Side-chain replacements in a minibinder designed against YtrA

The target was YtrA, a helix-turn-helix transcriptional repressor from Planctomycetaceae, possibly represented here by a single domain. The site was a largely polar helical surface bordered by short strands and loops. All structures and binding effects described here came from computational prediction, not from experiment.

Target sequence: MQIQITTGSNVPIYKQIVEQVRQAVASGDLKEGDPLPSVRALANKLVINHNTVAKAYAHIVQEGIAVAQPGRGLFASAVRNIYSDSERQRRLQEAFDRFVSDVLSLGYTKDELSQFLHDKIADSVLIKE

Starting binder sequence: MREFTPEELLTFLRYFKADDFDGAFRFQFGEDADEDDDDDFIDEEELYAFIHAQEIVKKILNQ

Modelled complex:
Amino acid sequence: MQIQITTGSNVPIYKQIVEQVRQAVASGDLKEGDPLPSVRALANKLVINHNTVAKAYAHIVQEGIAVAQPGRGLFASAVRNIYSDSERQRRLQEAFDRFVSDVLSLGYTKDELSQFLHDKIADSVLIKE
Amino acid sequence: MREFTPEELLTFLRYFKADDFDGAFRFQFGEDADEDDDDDFIDEEELYAFIHAQEIVKKILNQ
């Protein structure tokens, strides 16, 4: 996991940390159950205020990006837990629009695409009920 | 771990219902807790107590 802090940004440092941890979980760089570095370790590595990292970590748990295990630290959550419902809907719509755009030239009808997606969702081992 | 009073939990409830994480953090740790000139070090016990309060409040809000 690589975190880069931009000190001249309009985005507070703690929010920069939150967003980059979220992206690491979303990309698979942090897998479900992987430990996050300790507050002290991350603050030392980034050369920032310890309390800024503590604030970021509280926010990370509040948003469901990680879970806290007292005495053991913070551990990354499952990807499905890291976005709000509205953000999930937005990202799902974007992915669908890209899919349609990518296959548009292949000449599929609406009925063909609908049946394809229905069958693939029903047969998928990756999609949970 | 420090337990929070009912009054403190009500205050957290109001901040988290308003989606005001910054307000909740400042309520617990002070207005300038994450500024470079603040000597008040948030230790692991204090951090986990705040996180526990967040979990309690989220449970209440989801009921």

The 63-residue binder approached the site mainly through helix 2, helix 3 and the acidic loop between them. Each round modified the reference, meaning the best design up to that point. Replaced residues always belong to the binder, and target residues are marked as such.

Round 1 combined Phe21→Tyr in helix 2 with Lys58→Leu in helix 3. Phe21 had rested against target Tyr14, Lys55, Ala58 and His59, while Lys58 had hydrogen-bonded to the backbone of target Gln62. For this binder, the pair was predicted to hinder binding, and it was dropped. No reliable pose emerged. Leucine cannot make that side-chain bond, and the added hydroxyl may have fitted poorly.

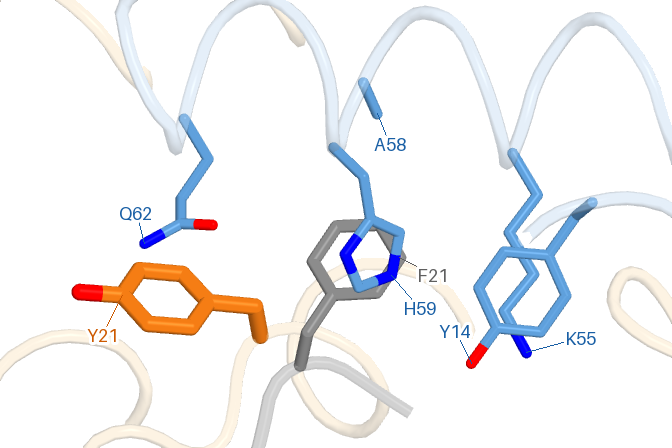
Phe21→Tyr near target Tyr14, Lys55, Ala58 and His59, with the old side chain gray, the new one orange and target residues blue. In every panel, a dashed line is a polar contact in that particular model; the description keeps to bonds found in a majority of the models.

Round 2 made four loop replacements: Asp34→Leu, Asp36→Ser, Phe41→Thr and Ile42→Ser. Asp34 had touched target Asn51 and Thr52 and formed a salt bridge with target Lys55. The other three had lain by target Asn49, His50 and Asn51. The variant was modelled as a much worse binder and discarded. Its placement was uncertain, perhaps because a charge pair and hydrophobic packing were removed together.

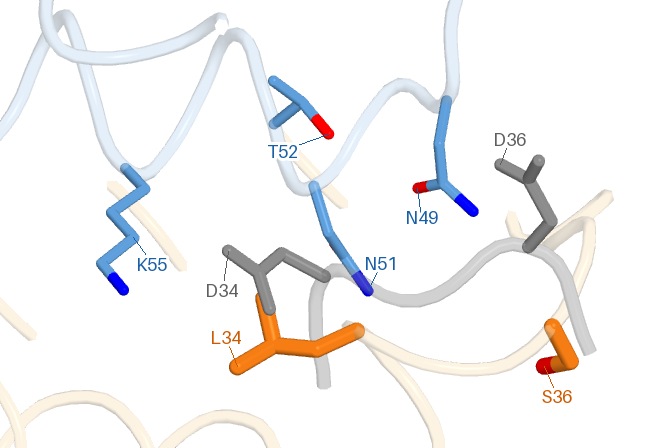
Asp34→Leu and Asp36→Ser with target Asn49, Asn51, Thr52 and Lys55.

Round 3 paired Phe41→Asp with Tyr48→Phe in helix 3. Phe41 had leaned on target His50, and Tyr48 had covered target Ala68, Pro70, Gly73 and Leu74, hydrogen-bonding to the Gly73 backbone. In terms of predicted binding, the variant was superior to the reference and replaced it. Asp41 kept the histidine contact and formed a salt bridge with target Arg40, while Phe48 retained the packing and added target Gln69. Either could explain the gain, and the tyrosine hydroxyl appeared dispensable.

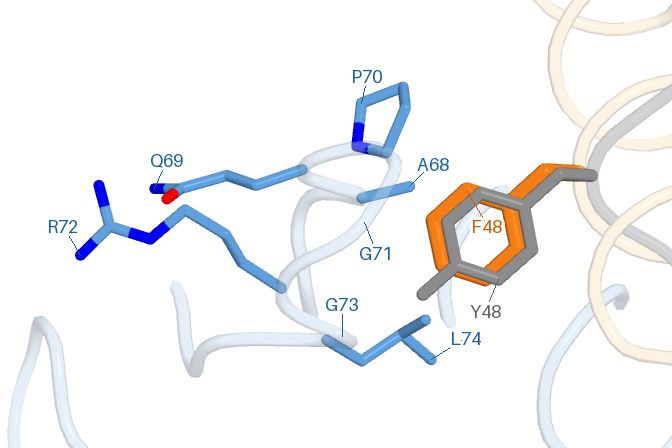
Tyr48→Phe against target residues Ala68 through Leu74.

Round 4 tested Phe16→Arg in helix 1, where the ring had only grazed target Gln62. The replacement was predicted to help binding and was retained. Arginine made equally little contact, but helix 2 shifted: Phe21 exchanged target Tyr14 and Lys55 for Gln62, Asp22 gained a hydrogen bond to target His59, and Phe25 reached target Ala58. The benefit was therefore probably indirect.

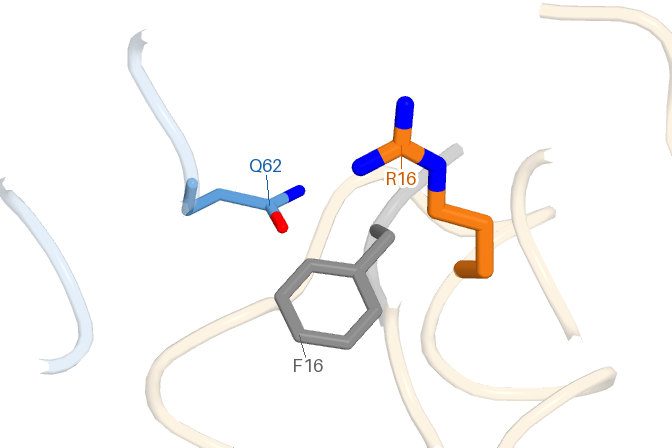
Phe16→Arg beside target Gln62.

Round 5 introduced Phe21→Ser, Asp41→Ser, Ile42→Asn and Phe48→Gly. Phe21 had contacted target Ala58, His59 and Gln62, Asp41 target Arg40 and His50, Ile42 target His50, Asn51 and Ala54, and Phe48 the patch around target Pro70. The model indicated a much worse binder, which was rejected. It could not be placed with confidence, plausibly because three large hydrophobic side chains were lost.

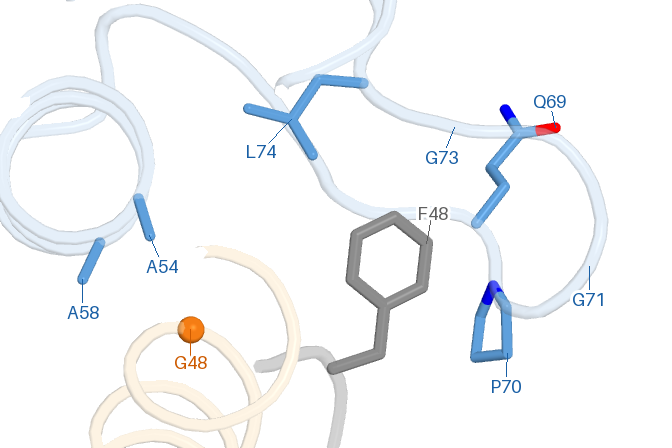
Phe48→Gly near target Gln69, Pro70, Gly73 and Leu74, with the variant overlaid on the earlier pose.

Round 6 tested Asp22→Tyr in helix 2, where aspartate had hydrogen-bonded to target Tyr14 and His59. Predicted binding was far inferior to that of the reference, which stood. No dependable pose was found. A bulky ring probably could not substitute for a compact carboxylate between these polar partners.

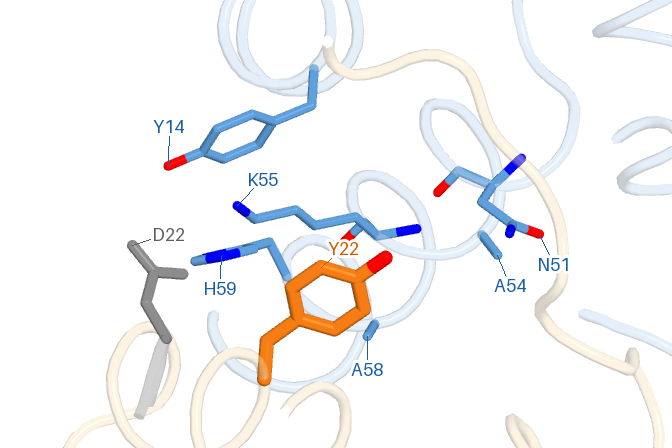
Asp22→Tyr near target Tyr14, Lys55 and His59, with the variant overlaid on the earlier pose.

Round 7 combined Asp22→Glu, at the same polar contact, with Phe25→Met, whose ring had lain on target Lys55 and Ala58. The pair was predicted to hinder binding severely and was dropped. Both new residues kept those partners, but Ala33 and Asp34 in the loop lost contact with target Asn51. Longer or more flexible side chains may have displaced the loop.

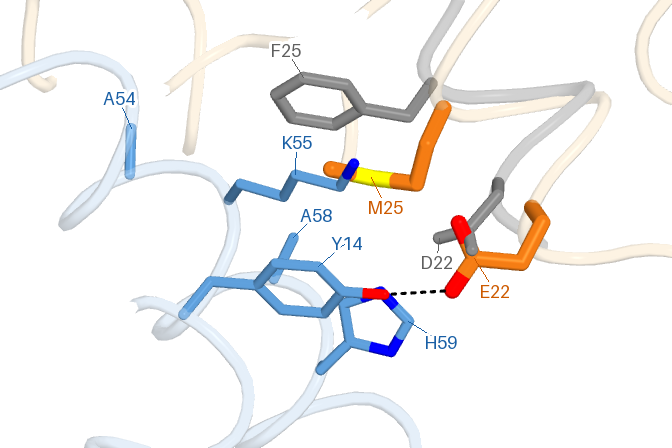
Asp22→Glu and Phe25→Met with target Tyr14, Lys55, Ala58 and His59.

Round 8 tested Glu31→Phe at a loop position without persistent target contact. The change was modelled as roughly neutral and was not adopted. The ring settled on target Asn49, Asn51 and Thr52, while Ala33 lost its backbone bond to Asn51 and Asp34 its backbone bond to Thr52. Gains and losses apparently cancelled.

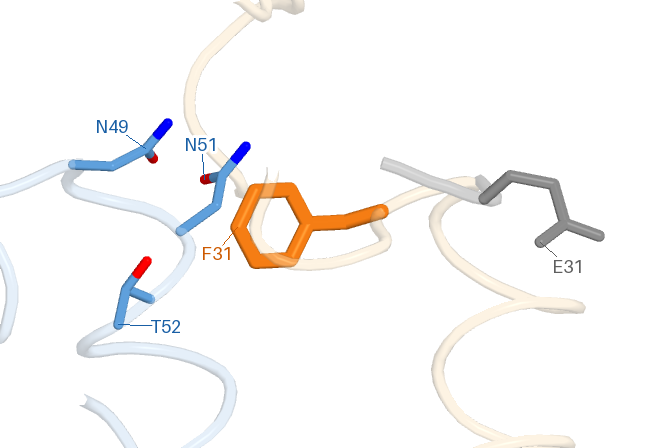
Glu31→Phe with target Asn49, Asn51 and Thr52, the old binder overlaid on the new pose.

Round 9 paired Ile42→Val with Leu47→Phe in helix 3. Both original side chains had touched target Ala54, and the Ile42 backbone had bonded to target His50 and Asn51. The variant was predicted to be far inferior to the reference and was discarded. Phe47 additionally reached target Tyr57 and Ala58, but Val42 lacked the His50 bond, and binder Asp34 and Phe50 lost contacts. The larger ring may have crowded the interface.

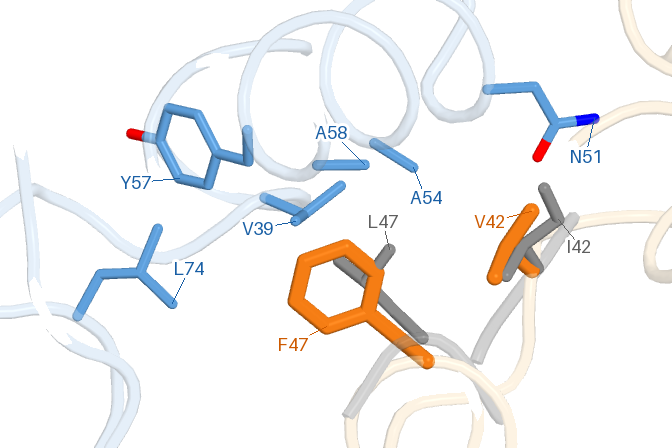
Leu47→Phe and Ile42→Val with target Asn51, Ala54, Tyr57 and Ala58.

Round 10 introduced Asp40→Pro, Asp41→Pro, Glu44→Asp and Glu55→Arg. The Asp40 backbone had bonded to target Asn51, Asp41 had paired with target Arg40, and the two helix 3 glutamates had only brushed the target. The set was predicted to hinder binding and was rejected. Pro40 kept its bond, but the salt bridge and the faint glutamate contacts vanished. Charge loss or strain from consecutive prolines could have been responsible.

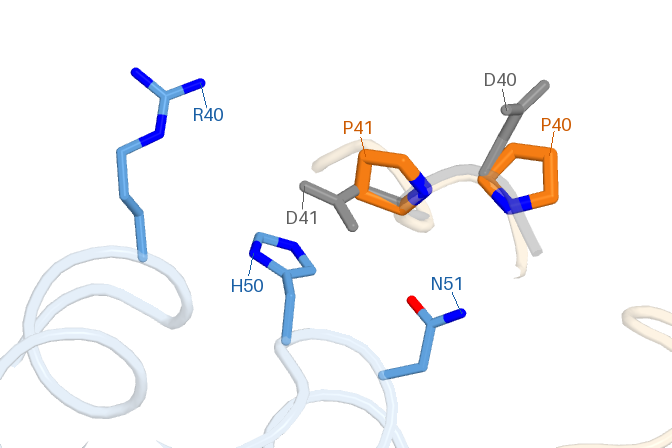
Asp40→Pro and Asp41→Pro with target Arg40, His50 and Asn51.

Round 11 tested Glu35→Lys at a loop position that no longer contacted the target consistently. The prediction was an essentially neutral change, leaving the reference in place. Lysine only skimmed target Asn49, suggesting that charge mattered little here.

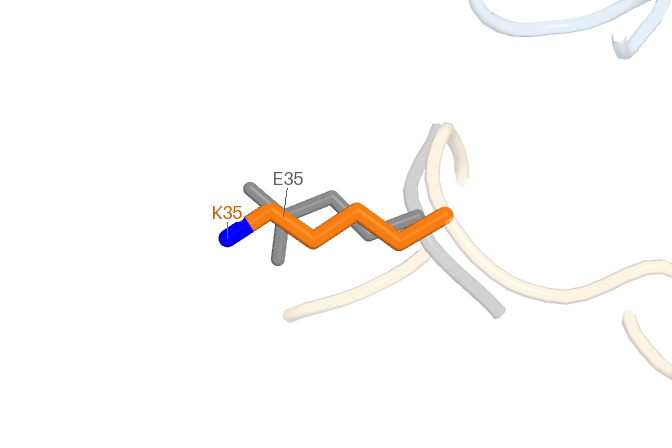
Glu35→Lys, with no target residue near enough to draw.

Round 12 combined Ala18→Asn in helix 1 with Asp37→Pro, Asp39→Gly and Asp40→Pro in the loop. Ala18 had no lasting target contact, Asp37 and Asp39 had grazed target Asn49 and Asn51 respectively, and the Asp40 backbone had bonded to Asn51. In predicted binding, the variant surpassed the reference and succeeded it. Pro40 preserved the bond, and binder Lys58 regained its bond to target Gln62. Direct contacts changed little, so the prolines and glycine may have favored a suitable loop shape with less internal charge repulsion.

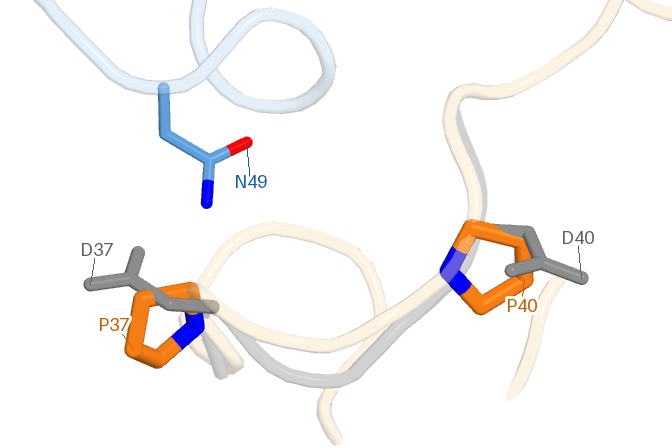
Asp37→Pro and Asp40→Pro near target Asn49.

Round 13 applied Glu31→Phe to this new reference, where Glu31 still had no stable target partner. It was predicted to hinder binding greatly and was dropped. The ring now reached only target Asn51, which Ala33 and Asp34 released, and Asp22 lost its bond to target His59. In the remodelled loop, the ring apparently offered too little compensation.

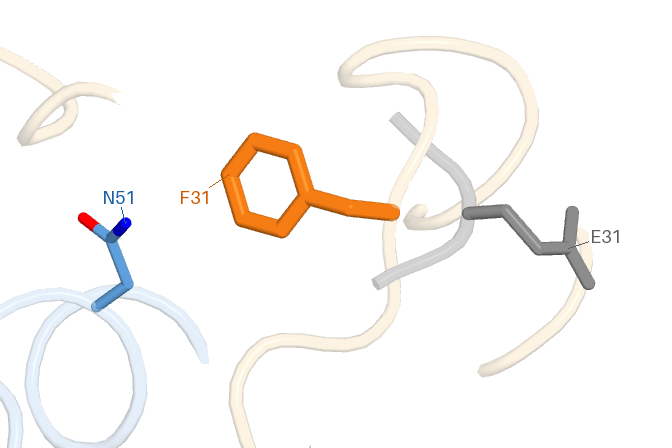
Glu31→Phe beside target Asn51.

Round 14 joined Glu31→Phe, at that unengaged position, with Glu55→Arg, where glutamate had brushed target Val61. The variant was modelled as a much worse binder and rejected. Arg55 merely grazed target Ala68. Although binder Asp32 gained a salt bridge with target Lys55, Phe31 again occupied target Asn51, and the backbone bonds of Ala33 and Asp34 were lost, the likelier cause.

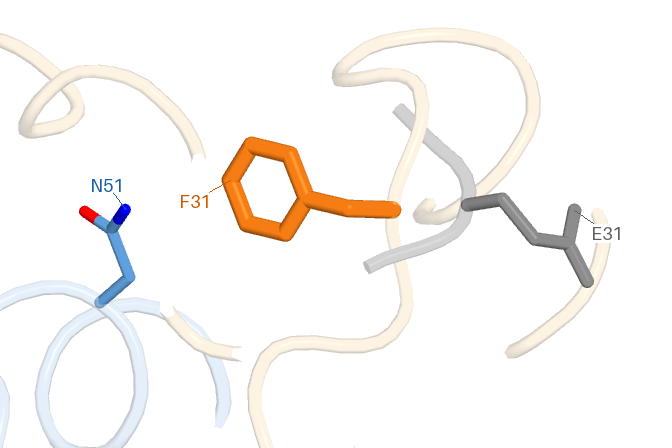
Glu31→Phe and target Asn51 in the variant containing Arg55.

Round 15 paired Glu31→Phe with Phe4→Tyr near the amino terminus; neither original residue held a target contact. Predicted binding was inferior to that of the reference, which was kept. Tyr4 made no lasting contact, and Phe31 again displaced Ala33 and Asp34 from target Asn51. Additional target packing by Arg16 and Phe21 may have softened the penalty.

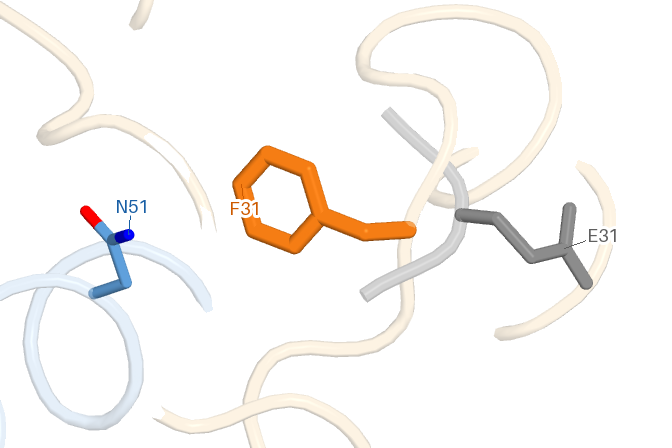
Glu31→Phe and target Asn51 in the variant containing Tyr4.

Round 16 introduced Leu13→Val, Asp41→Glu, Asp43→Thr and Leu61→Ile. Only Asp41 had been at the interface, touching target His50 but no longer paired with target Arg40. The set was predicted to be about binding-neutral and was not adopted. Glu41 restored the salt bridge, which suggested that this interaction was not decisive.

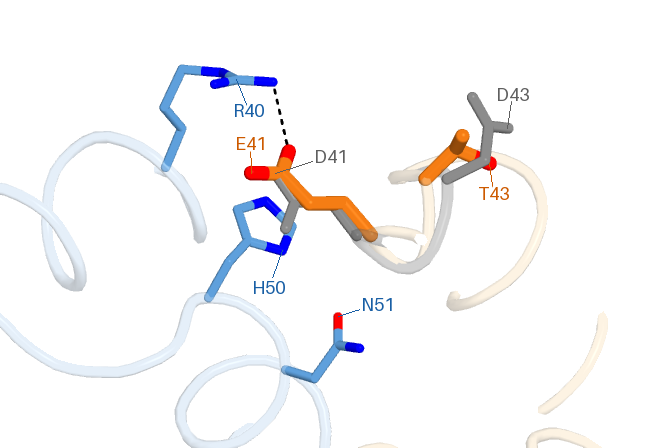
Asp41→Glu and Asp43→Thr with target Arg40, His50 and Asn51.

Round 17 combined Glu31→Phe with Ala49→Ser in helix 3, both at positions lacking regular target contact. The model indicated a much worse binder, which was discarded. Ser49 stayed clear of the target, while Phe31 met target Asn51 and Ala33 and Asp34 again lost their backbone bonds, probably the main cost.

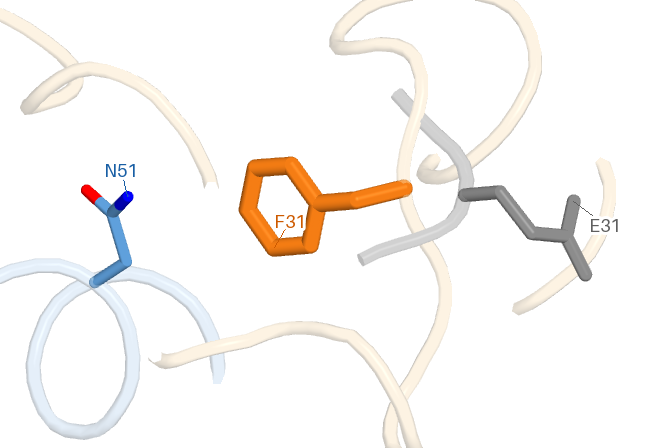
Glu31→Phe and target Asn51 in the variant containing Ser49.

Round 18 introduced Asp22→Gly, Asp34→Tyr, Asp41→Glu and Leu47→Phe. Asp22 had bonded to target Tyr14 and His59, Asp34 had engaged target Asn51, Thr52 and Lys55, and Asp41 and Leu47 had touched target His50 and Ala54 respectively. The variant was predicted to be far inferior to the reference and was rejected. Gly22 lost both partners, and Tyr34 retained only Lys55, without a salt bridge. These losses probably outweighed the Glu41 salt bridge and broader Phe47 packing.

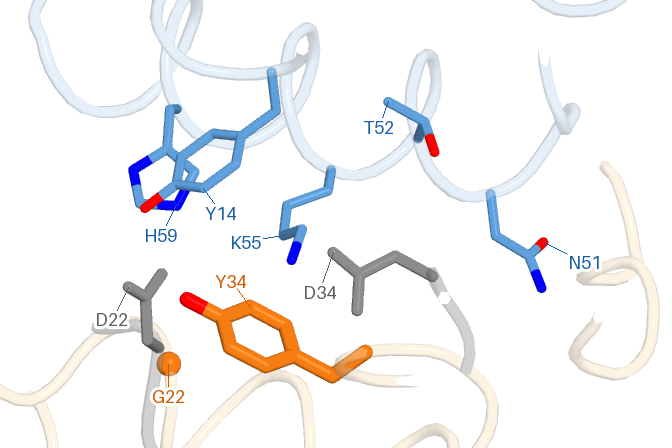
Asp34→Tyr and Asp22→Gly with target Tyr14, Asn51, Thr52, Lys55 and His59.

Round 19 tested Asp36→Glu, at a loop residue whose backbone had bonded to target Asn49. The replacement was predicted to hinder binding and was dropped. The bond persisted, so the contacts did not explain the result.

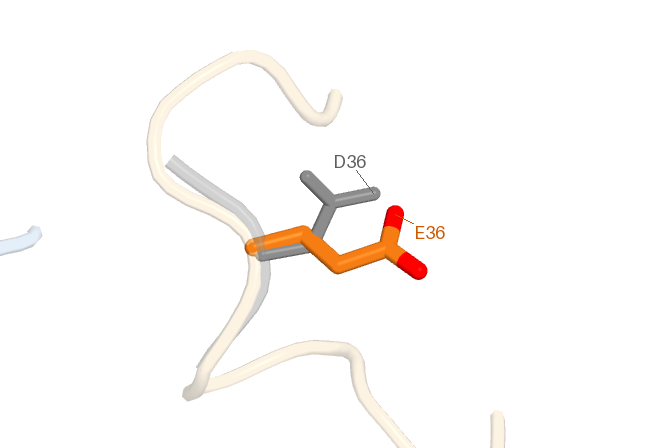
Asp36→Glu, with no target residue near enough to draw.

The best design came from round 12 and carried Phe16→Arg, Ala18→Asn, Asp37→Pro, Asp39→Gly, Asp40→Pro, Phe41→Asp and Tyr48→Phe. It was predicted to bind far better than the starting design, with a confidently modelled interface.

Final binder sequence: MREFTPEELLTFLRYRKNDDFDGAFRFQFGEDADEDPDGPDIDEEELFAFIHAQEIVKKILNQ

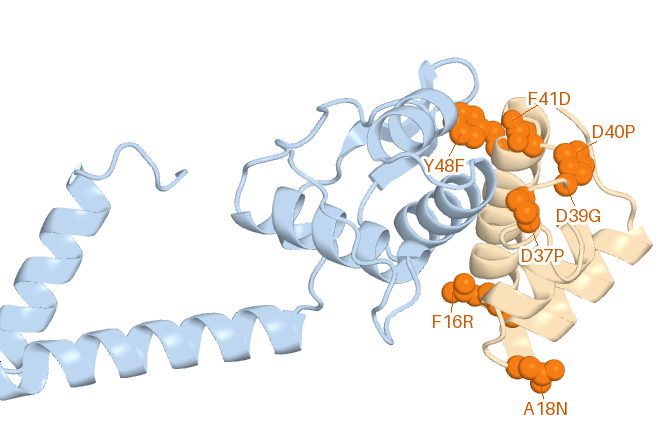
The final complex, with the target pale blue, the binder pale orange and side chains differing from the start shown as orange spheres.

Overall, the predictions favored hydrophobic packing flanked by compact polar contacts. On the binder, this meant aromatic rings at 21 and 25 against the target helix bearing Lys55 and Ala58, and Phe48 over target Pro70 and Leu74. Ile42 and Leu47 supplied aliphatic packing, while Phe50 and Ile51, never varied, covered target Ala58. The preferred polar contacts were Asp22 with target Tyr14 and His59, Asp34 with target Lys55, and Lys58 with the target Gln62 backbone, although several positions were tested only in combination.

The predictions also favored arginine at 16, an acidic residue at 41, aspartate at 36, and a proline- and glycine-containing loop presenting its backbone to target Asn49, Asn51 and Thr52. They disfavored variants that replaced Asp22 or Asp34, stripped out the large hydrophobic side chains, enlarged Leu47, or placed a ring at position 31 of the remodelled loop.